# Substitutions in a minibinder against an Asp23/Gls24 family protein

The target was an Asp23/Gls24 family envelope stress response protein from Sulfobacillus harzensis, possibly a single domain of it.

Target sequence: MEKRTEWGQTIIHDEVLAALASRAALSVPGVVQMSQHGLADNLNSLVRHDILARGVRVDESGDGHYDVDLFLMVQYGVKIAQVGRQVADRVNQALKEAVGSYPDHIGIHVEGVRTIEN

Starting binder: QTFTFSFLTPIPPEEAERILEILMAELLEAFGRRRGRRPRRGARLRASARLRRSRRAGRRFIRFYFEFPLD

All structures and binding effects described here were predicted by computation, and none was measured.

1. The binder variant Thr2Ile/Thr4Ile/Phe61Arg gave a predicted loss against the starting design, which remained the reference (the best design so far). Both threonines lay in the binder's first strand, whose backbone paired with the target at Asp104, Ile106 and Ile108. Thr4 also hydrogen-bonded to target His105, while Phe61, in the third strand, made no lasting contact. The variant could not be placed reliably on the target, and no single substitution could be blamed.

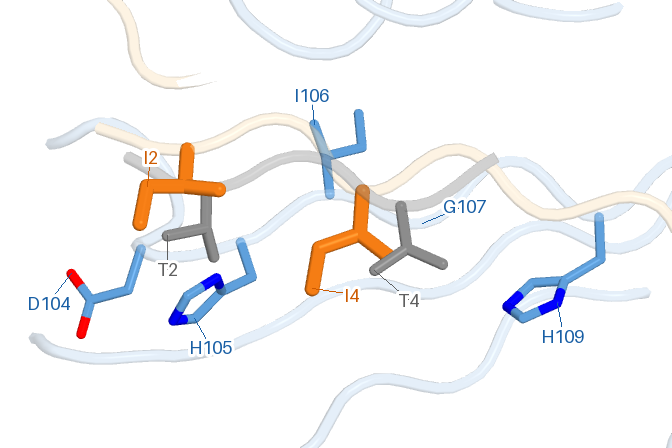
Thr4Ile and Thr2Ile near target Asp104, His105 and Ile106, with old side chains gray, new ones orange and target residues blue. Dashes in these pictures mark polar contacts in a single prediction; a bond that most other predictions lack is treated as absent in the text.

2. With Phe7Leu/Phe31Leu/Arg55His, the modelled interaction got weaker. Binder Phe7, in the first strand, had rested against target Ile80 and Val110, and Phe31, in the first helix, against target Arg85. Loop residue Arg55 had no regular partner. Leucine is hydrophobic but smaller than phenylalanine and may have filled these sites less well, although the variant's binding geometry was too uncertain to tell.

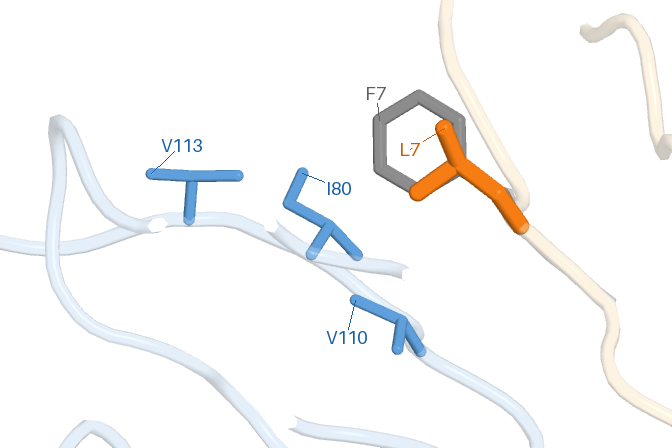
Phe7Leu beside target Ile80, Val110 and Val113.

3. Arg33Leu was expected to enhance affinity and became the new reference. This binder loop position made no persistent contact with the target as either arginine or leucine. Elsewhere, binder Gln1 gained a contact with target Ile106. The effect may have been indirect, through the shape or charge of the loop, but the contacts did not establish a cause.

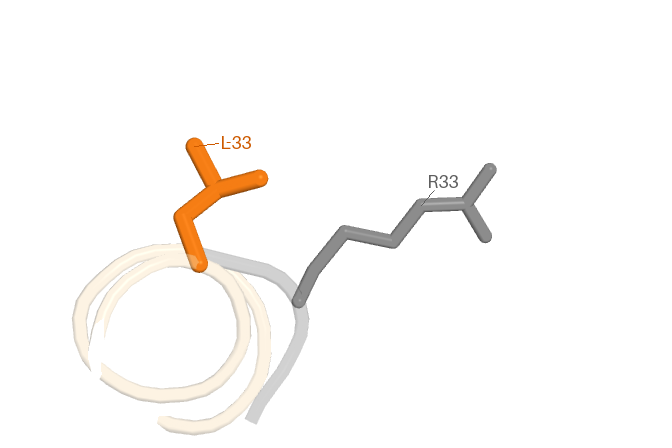
Arg33Leu, with the old binder superposed on the new pose and no target residue close enough to be drawn.

4. Phe3Tyr/Leu8Phe/Phe31Asp brought a large predicted loss. In the reference, binder Phe3 lay against target Ala88 and Ile108, Leu8 paired its backbone with target Val110 and touched Glu111, and Phe31 met target Arg85. No dependable complex emerged for the variant. Aspartate might seem a natural partner for arginine, but it lacks the broad face that a ring can lay along that side chain. Its share of the loss could not be separated from the others.

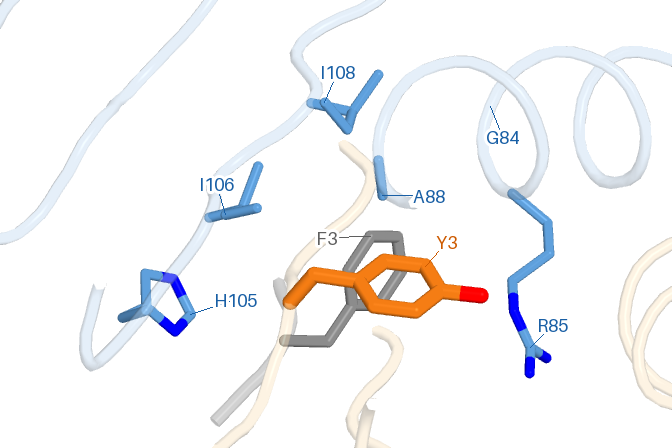
Phe3Tyr among target Arg85, Ala88, Ile106 and Ile108.

5. The modelled interface deteriorated sharply with Phe5Trp alone. Binder Phe5 reached from the first strand into a nonpolar site between a target helix (Ile80, Gly84) and a target strand (Ile108, Val110). With tryptophan, the binder had no well-defined position. Glycine's lack of a side chain probably left room for a phenyl ring, but not for the larger indole.

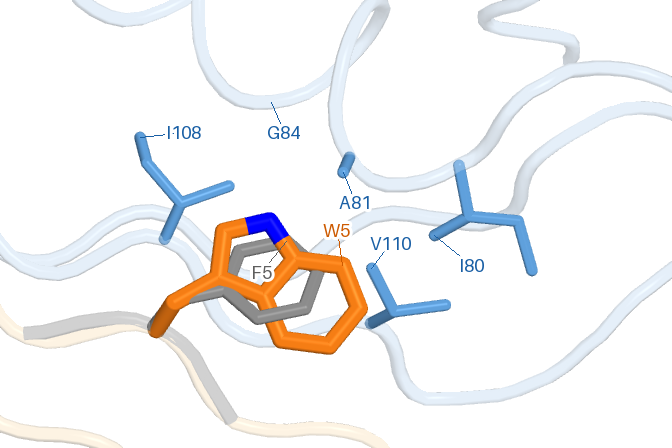
Phe5Trp with target Ile80, Gly84, Ile108 and Val110.

6. For Gln1Ser/Ser6Tyr/Arg34Ala, the predicted effect was strongly negative. Binder Gln1 had hydrogen-bonded to target Asn92 and the backbone of Pro103. Binder Ser6 had paired with the target backbone at Ile108 and Val110 and hydrogen-bonded to His109, while loop residue Arg34 had no lasting contact in this reference. Serine may have been too short at position 1, or tyrosine too bulky at position 6, but the variant gave no trustworthy arrangement in which to check.

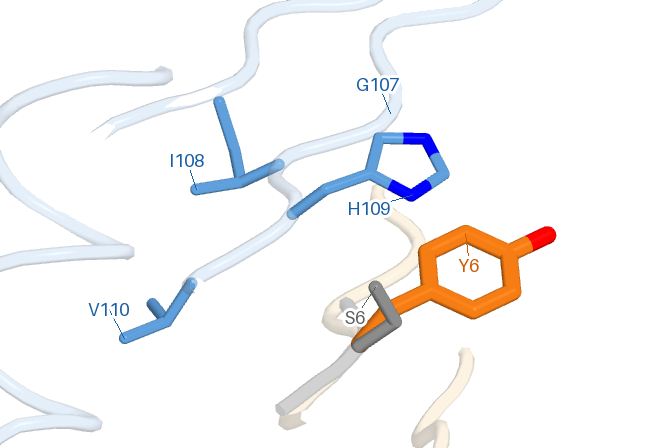
Ser6Tyr next to target Ile108, His109 and Val110.

7. Glu26Arg/Ala30Arg/Arg34Gln was expected to reduce affinity greatly, and its placement on the target was unresolved. In the binder's first helix, Glu26 had only grazed target Ala81, whereas Ala30 sat against target Ala81 and Gln82 and accepted a backbone hydrogen bond from Arg85. Arg34 had no regular partner. Two long, positive side chains near target Arg85 could have caused crowding or repulsion, although neither was tested alone.

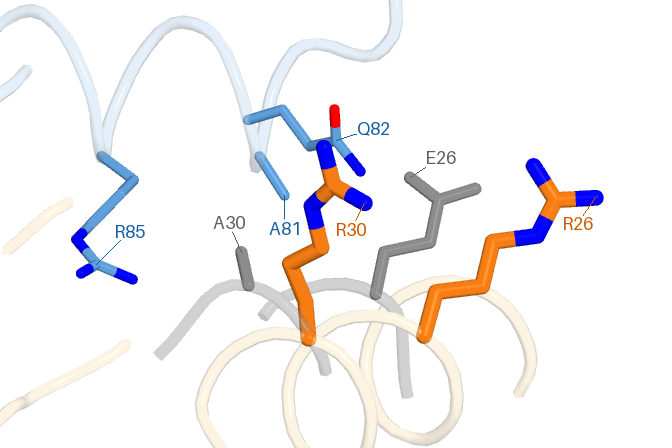
Ala30Arg and Glu26Arg near target Ala81, Gln82 and Arg85, with the variant superposed on the earlier design's pose.

8. Arg56Pro left the predicted affinity essentially unchanged, and the reference was kept. Neither residue at this binder loop position held a contact with the target. A hydrogen bond appeared between binder Thr2 and target His105, without a clear benefit. The loop apparently tolerated both the loss of a charge and proline's restricted backbone.

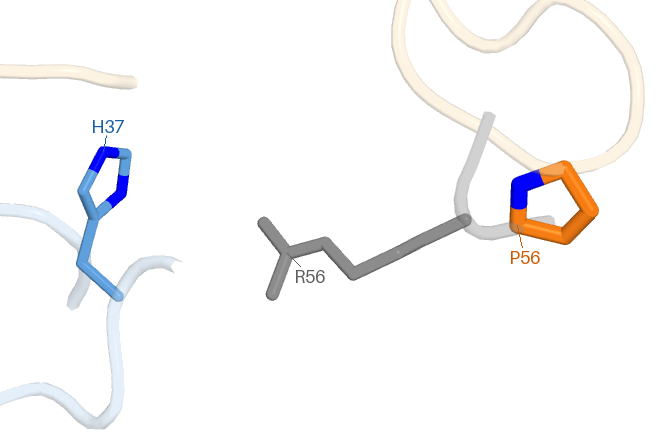
Arg56Pro with target His37.

9. Ala30Met made the modelled interaction much weaker. The methionine still touched target Ala81 and Gln82 and now lay against Arg85, but the hydrogen bond from the binder backbone to Arg85 disappeared. Binder Leu23 also lost target Ile80, while binder Phe3 and Phe5 picked up target Ile106 and Ala81, respectively. The longer side chain probably displaced the binder helix. Together with variant 7, this suggested that position 30 needed to stay small.

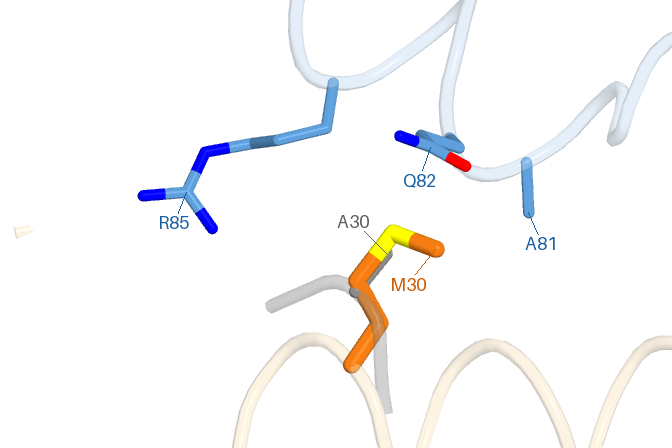
Ala30Met facing target Ala81, Gln82 and Arg85.

10. A large predicted loss followed Phe7Asp/Phe31Lys/Arg34Tyr, for which no reliable binding mode was found. The binder gave up the ring that covered target Ile80 and Val110 and the ring that lay on target Arg85, while position 34 had offered no lasting contact to lose. Burying aspartate against aliphatic residues is costly, and lysine beside arginine brings like charges together. Either could have contributed.

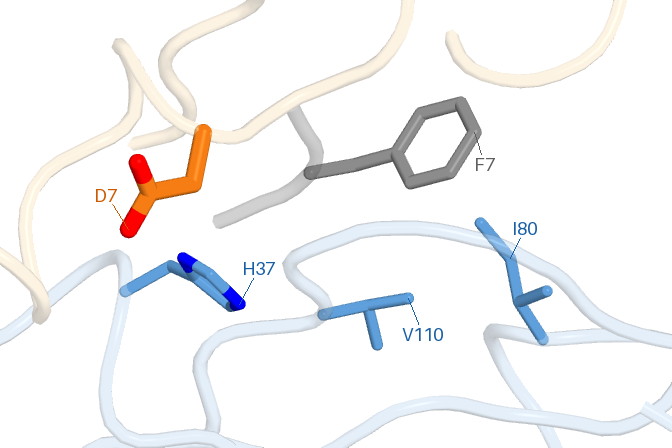
Phe7Asp with target His37, Ile80 and Val110, the variant being overlaid on the earlier design's pose.

11. The predicted effect of Phe31Tyr was strongly negative. Tyrosine kept the contact with target Arg85 and added a hydrogen bond to that residue's backbone. Binder Phe5 gained target Ala81, and binder Gln1 lost target Ile106. Accommodating the hydroxyl against the target helix may have shifted the binder or cost more in desolvation than the bond repaid. An extra hydrogen bond thus did not guarantee a better model.

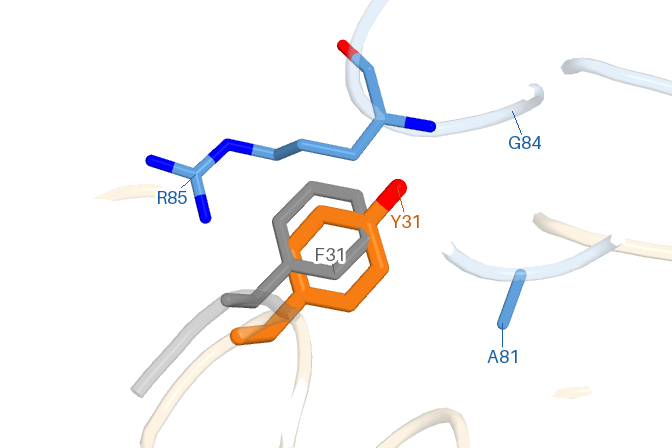
Phe31Tyr alongside target Ala81, Gly84 and Arg85.

12. Glu26Ile was expected to reduce affinity substantially, and it left the binder's position uncertain. Glu26 had made only glancing contact with target Ala81, so the contacts explained little. Glutamate favors helices more than the β-branched isoleucine does, and its charge may have helped this arginine-rich binder. Variant 7 had also removed that charge, but its role remained an inference.

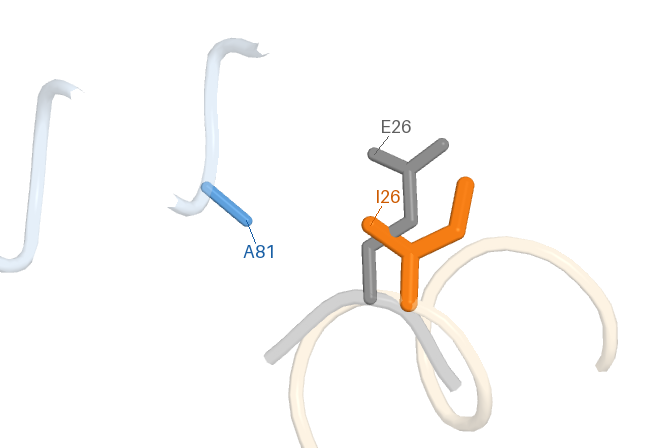
Glu26Ile near target Ala81.

13. With Ser6Thr the modelled interface improved, and this variant became the reference. Threonine kept serine's backbone pairing with target Ile108 and Val110, as well as its hydrogen bond and side-chain contact with His109. The salt bridge from binder Arg63 to target Glu111 was lost, so it was evidently dispensable in the model. Threonine favors β-strands and may have steadied the binder's pairing strand while preserving the hydroxyl.

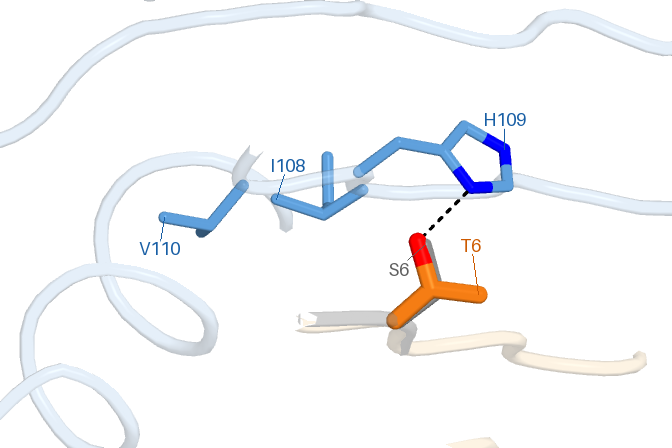
Ser6Thr beside target Ile108, His109 and Val110.

14. Thr4Ile/Arg35Glu/Leu45Met gave a predicted gain, and all three substitutions were carried into the new reference. Binder Ile4 retained the backbone hydrogen bonds to target Ile106 and Ile108 but gave up threonine's hydrogen bond and side-chain contact with His105. Loop positions 35 and 45 had no sustained target contact before or after. No new contact explained the gain, and it could not be assigned to one substitution. It did show that Thr4Ile, also present in variant 1, could be tolerated.

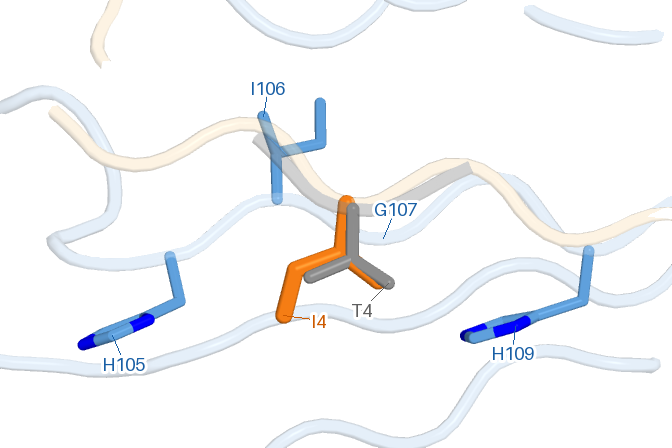
Thr4Ile with target His105, Ile106 and His109.

15. The modelled interaction became far weaker with Thr2Ile/Arg60Ala/Pro69Thr. Like threonine, binder Ile2 paired with target Asp104 and Ile106 and touched His105. Positions 60 and 69, in the binder's third strand, remained without regular partners. Binder Phe3 exchanged its contact with target Ile108 for one with Ile106, hinting at a shift, but this hardly accounted for so large a loss. Thr2Ile had now appeared in two losing variants, though never alone.

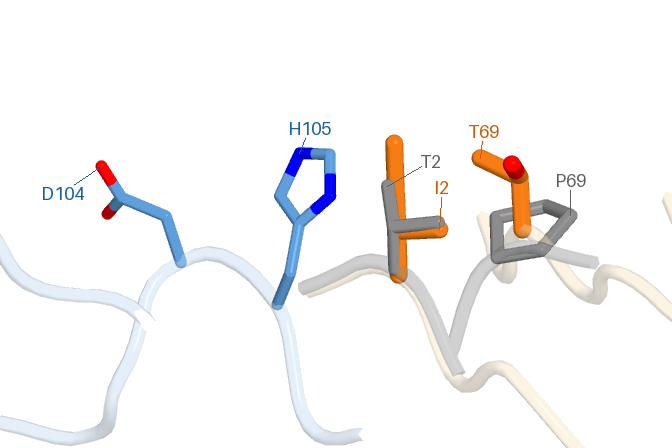
Thr2Ile and Pro69Thr, shown with target Asp104 and His105.

16. Phe7Gln produced a large predicted loss. In the reference, binder Phe7 covered target Ile80, Val110 and Val113, whereas glutamine reached only Val110. Binder Leu23 also lost target Ile80, and binder Gln1 lost target Ile106. A flexible, polar side chain was probably a poor cover for this hydrophobic patch. The losses in the variants carrying leucine or aspartate here were consistent with a need for a large nonpolar ring.

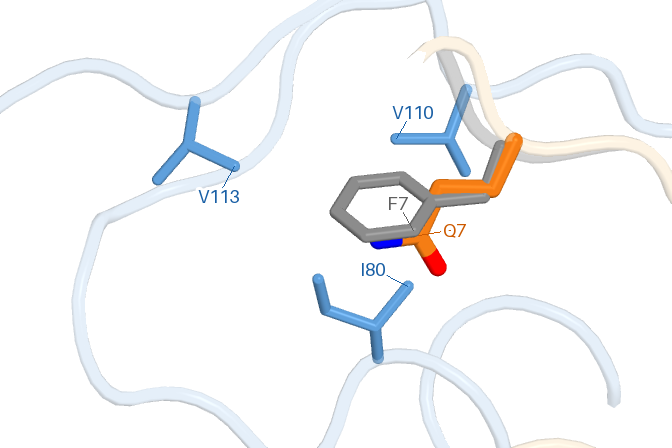
Phe7Gln opposite target Ile80, Val110 and Val113.

17. For Gln1Met/Phe3Tyr/Phe7Gln, the modelled interface deteriorated severely, and no credible complex was obtained. Methionine lacked the amide with which binder Gln1 bonded to target Asn92 and Pro103, and tyrosine added a hydroxyl to the ring that had met target Ala88 and Ile108. Since Phe7Gln had caused a large predicted loss by itself, this variant said little about the other two substitutions.

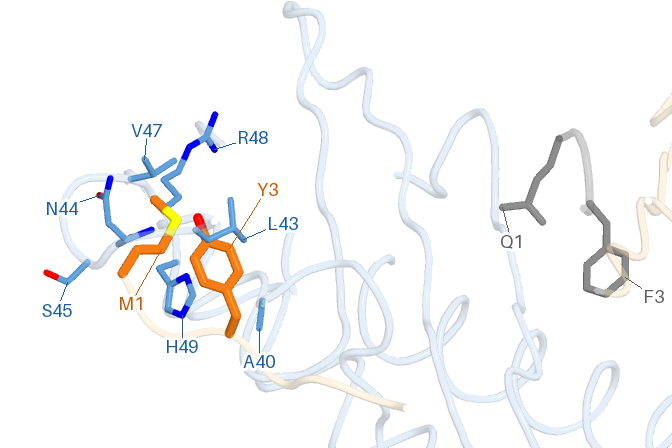
Phe3Tyr and Gln1Met with target Leu43, Asn44, Val47 and Arg48, the variant being superposed on the earlier design's pose.

18. Gln1Pro was expected to reduce affinity markedly. The binder lost its hydrogen bonds to target Asn92 and the Pro103 backbone, along with its contact from this position to Ile106. Proline merely brushed target Asn92, Tyr102, Pro103 and Asp104. Glutamine's reach and amide probably secured this end of the binder strand, a reading that also fitted the variants with serine and methionine.

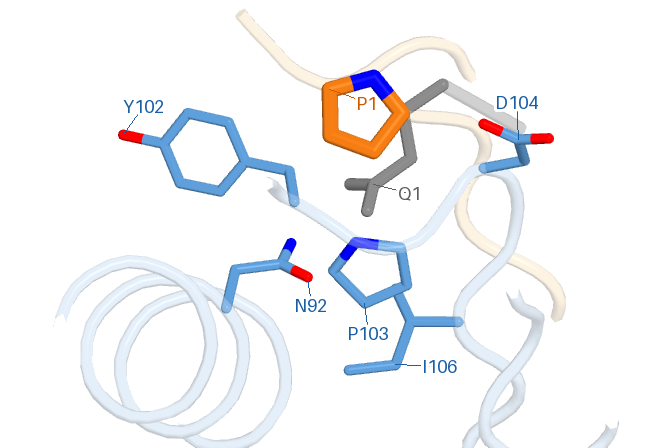
Gln1Pro near target Asn92, Tyr102, Pro103, Asp104 and Ile106.

The best design overall was variant 14, which carried Thr4Ile/Ser6Thr/Arg33Leu/Arg35Glu/Leu45Met. Its interface was modelled with confidence, and its predicted binding was far better than that of the starting design.

Final binder: QTFIFTFLTPIPPEEAERILEILMAELLEAFGLREGRRPRRGARMRASARLRRSRRAGRRFIRFYFEFPLD

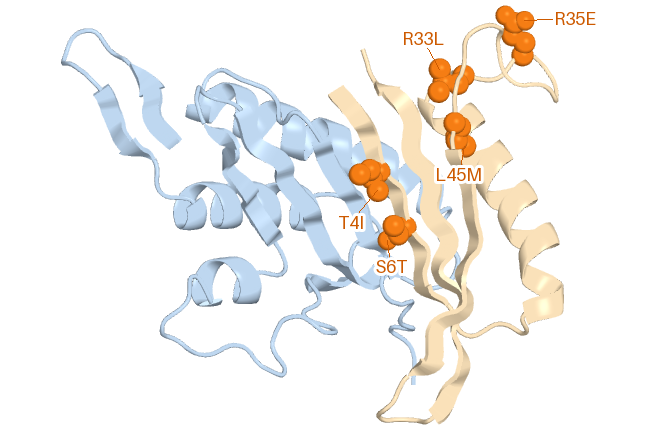
The whole final complex, with the target pale blue, the binder pale orange and the side chains that differ from the start shown as orange spheres.

Against this target, the predictions favored a binder strand that paired with the backbone from Asp104 to Val110, through binder positions 2, 4, 6 and 8. Along that strand they favored glutamine at position 1 for target Asn92 and Pro103, and threonine at position 6 for target His109. Position 4 accepted isoleucine without a hydrogen bond to target His105. Phenylalanines supplied the hydrophobic cover: Phe5 for target Ile80, Gly84, Ile108 and Val110, and Phe7 for target Ile80, Val110 and Val113. Phe3, against target Ala88 and Ile108, was also retained, although it was never changed alone.

In the binder helix, the preferred design placed Leu23 and Leu27 against target Ile80 and Ala81, a small alanine at position 30 with its backbone bonded to target Arg85, and Phe31 along that arginine. Glu26 was best kept despite its marginal contact. The predictions argued against extra bulk at positions 5 and 30, a polar side chain at 7, an added hydroxyl at 31, isoleucine at 26 and proline at 1. The gains came from a conservative strand substitution and from variants with altered loops, while every variant that replaced an interface phenylalanine was predicted to bind more weakly.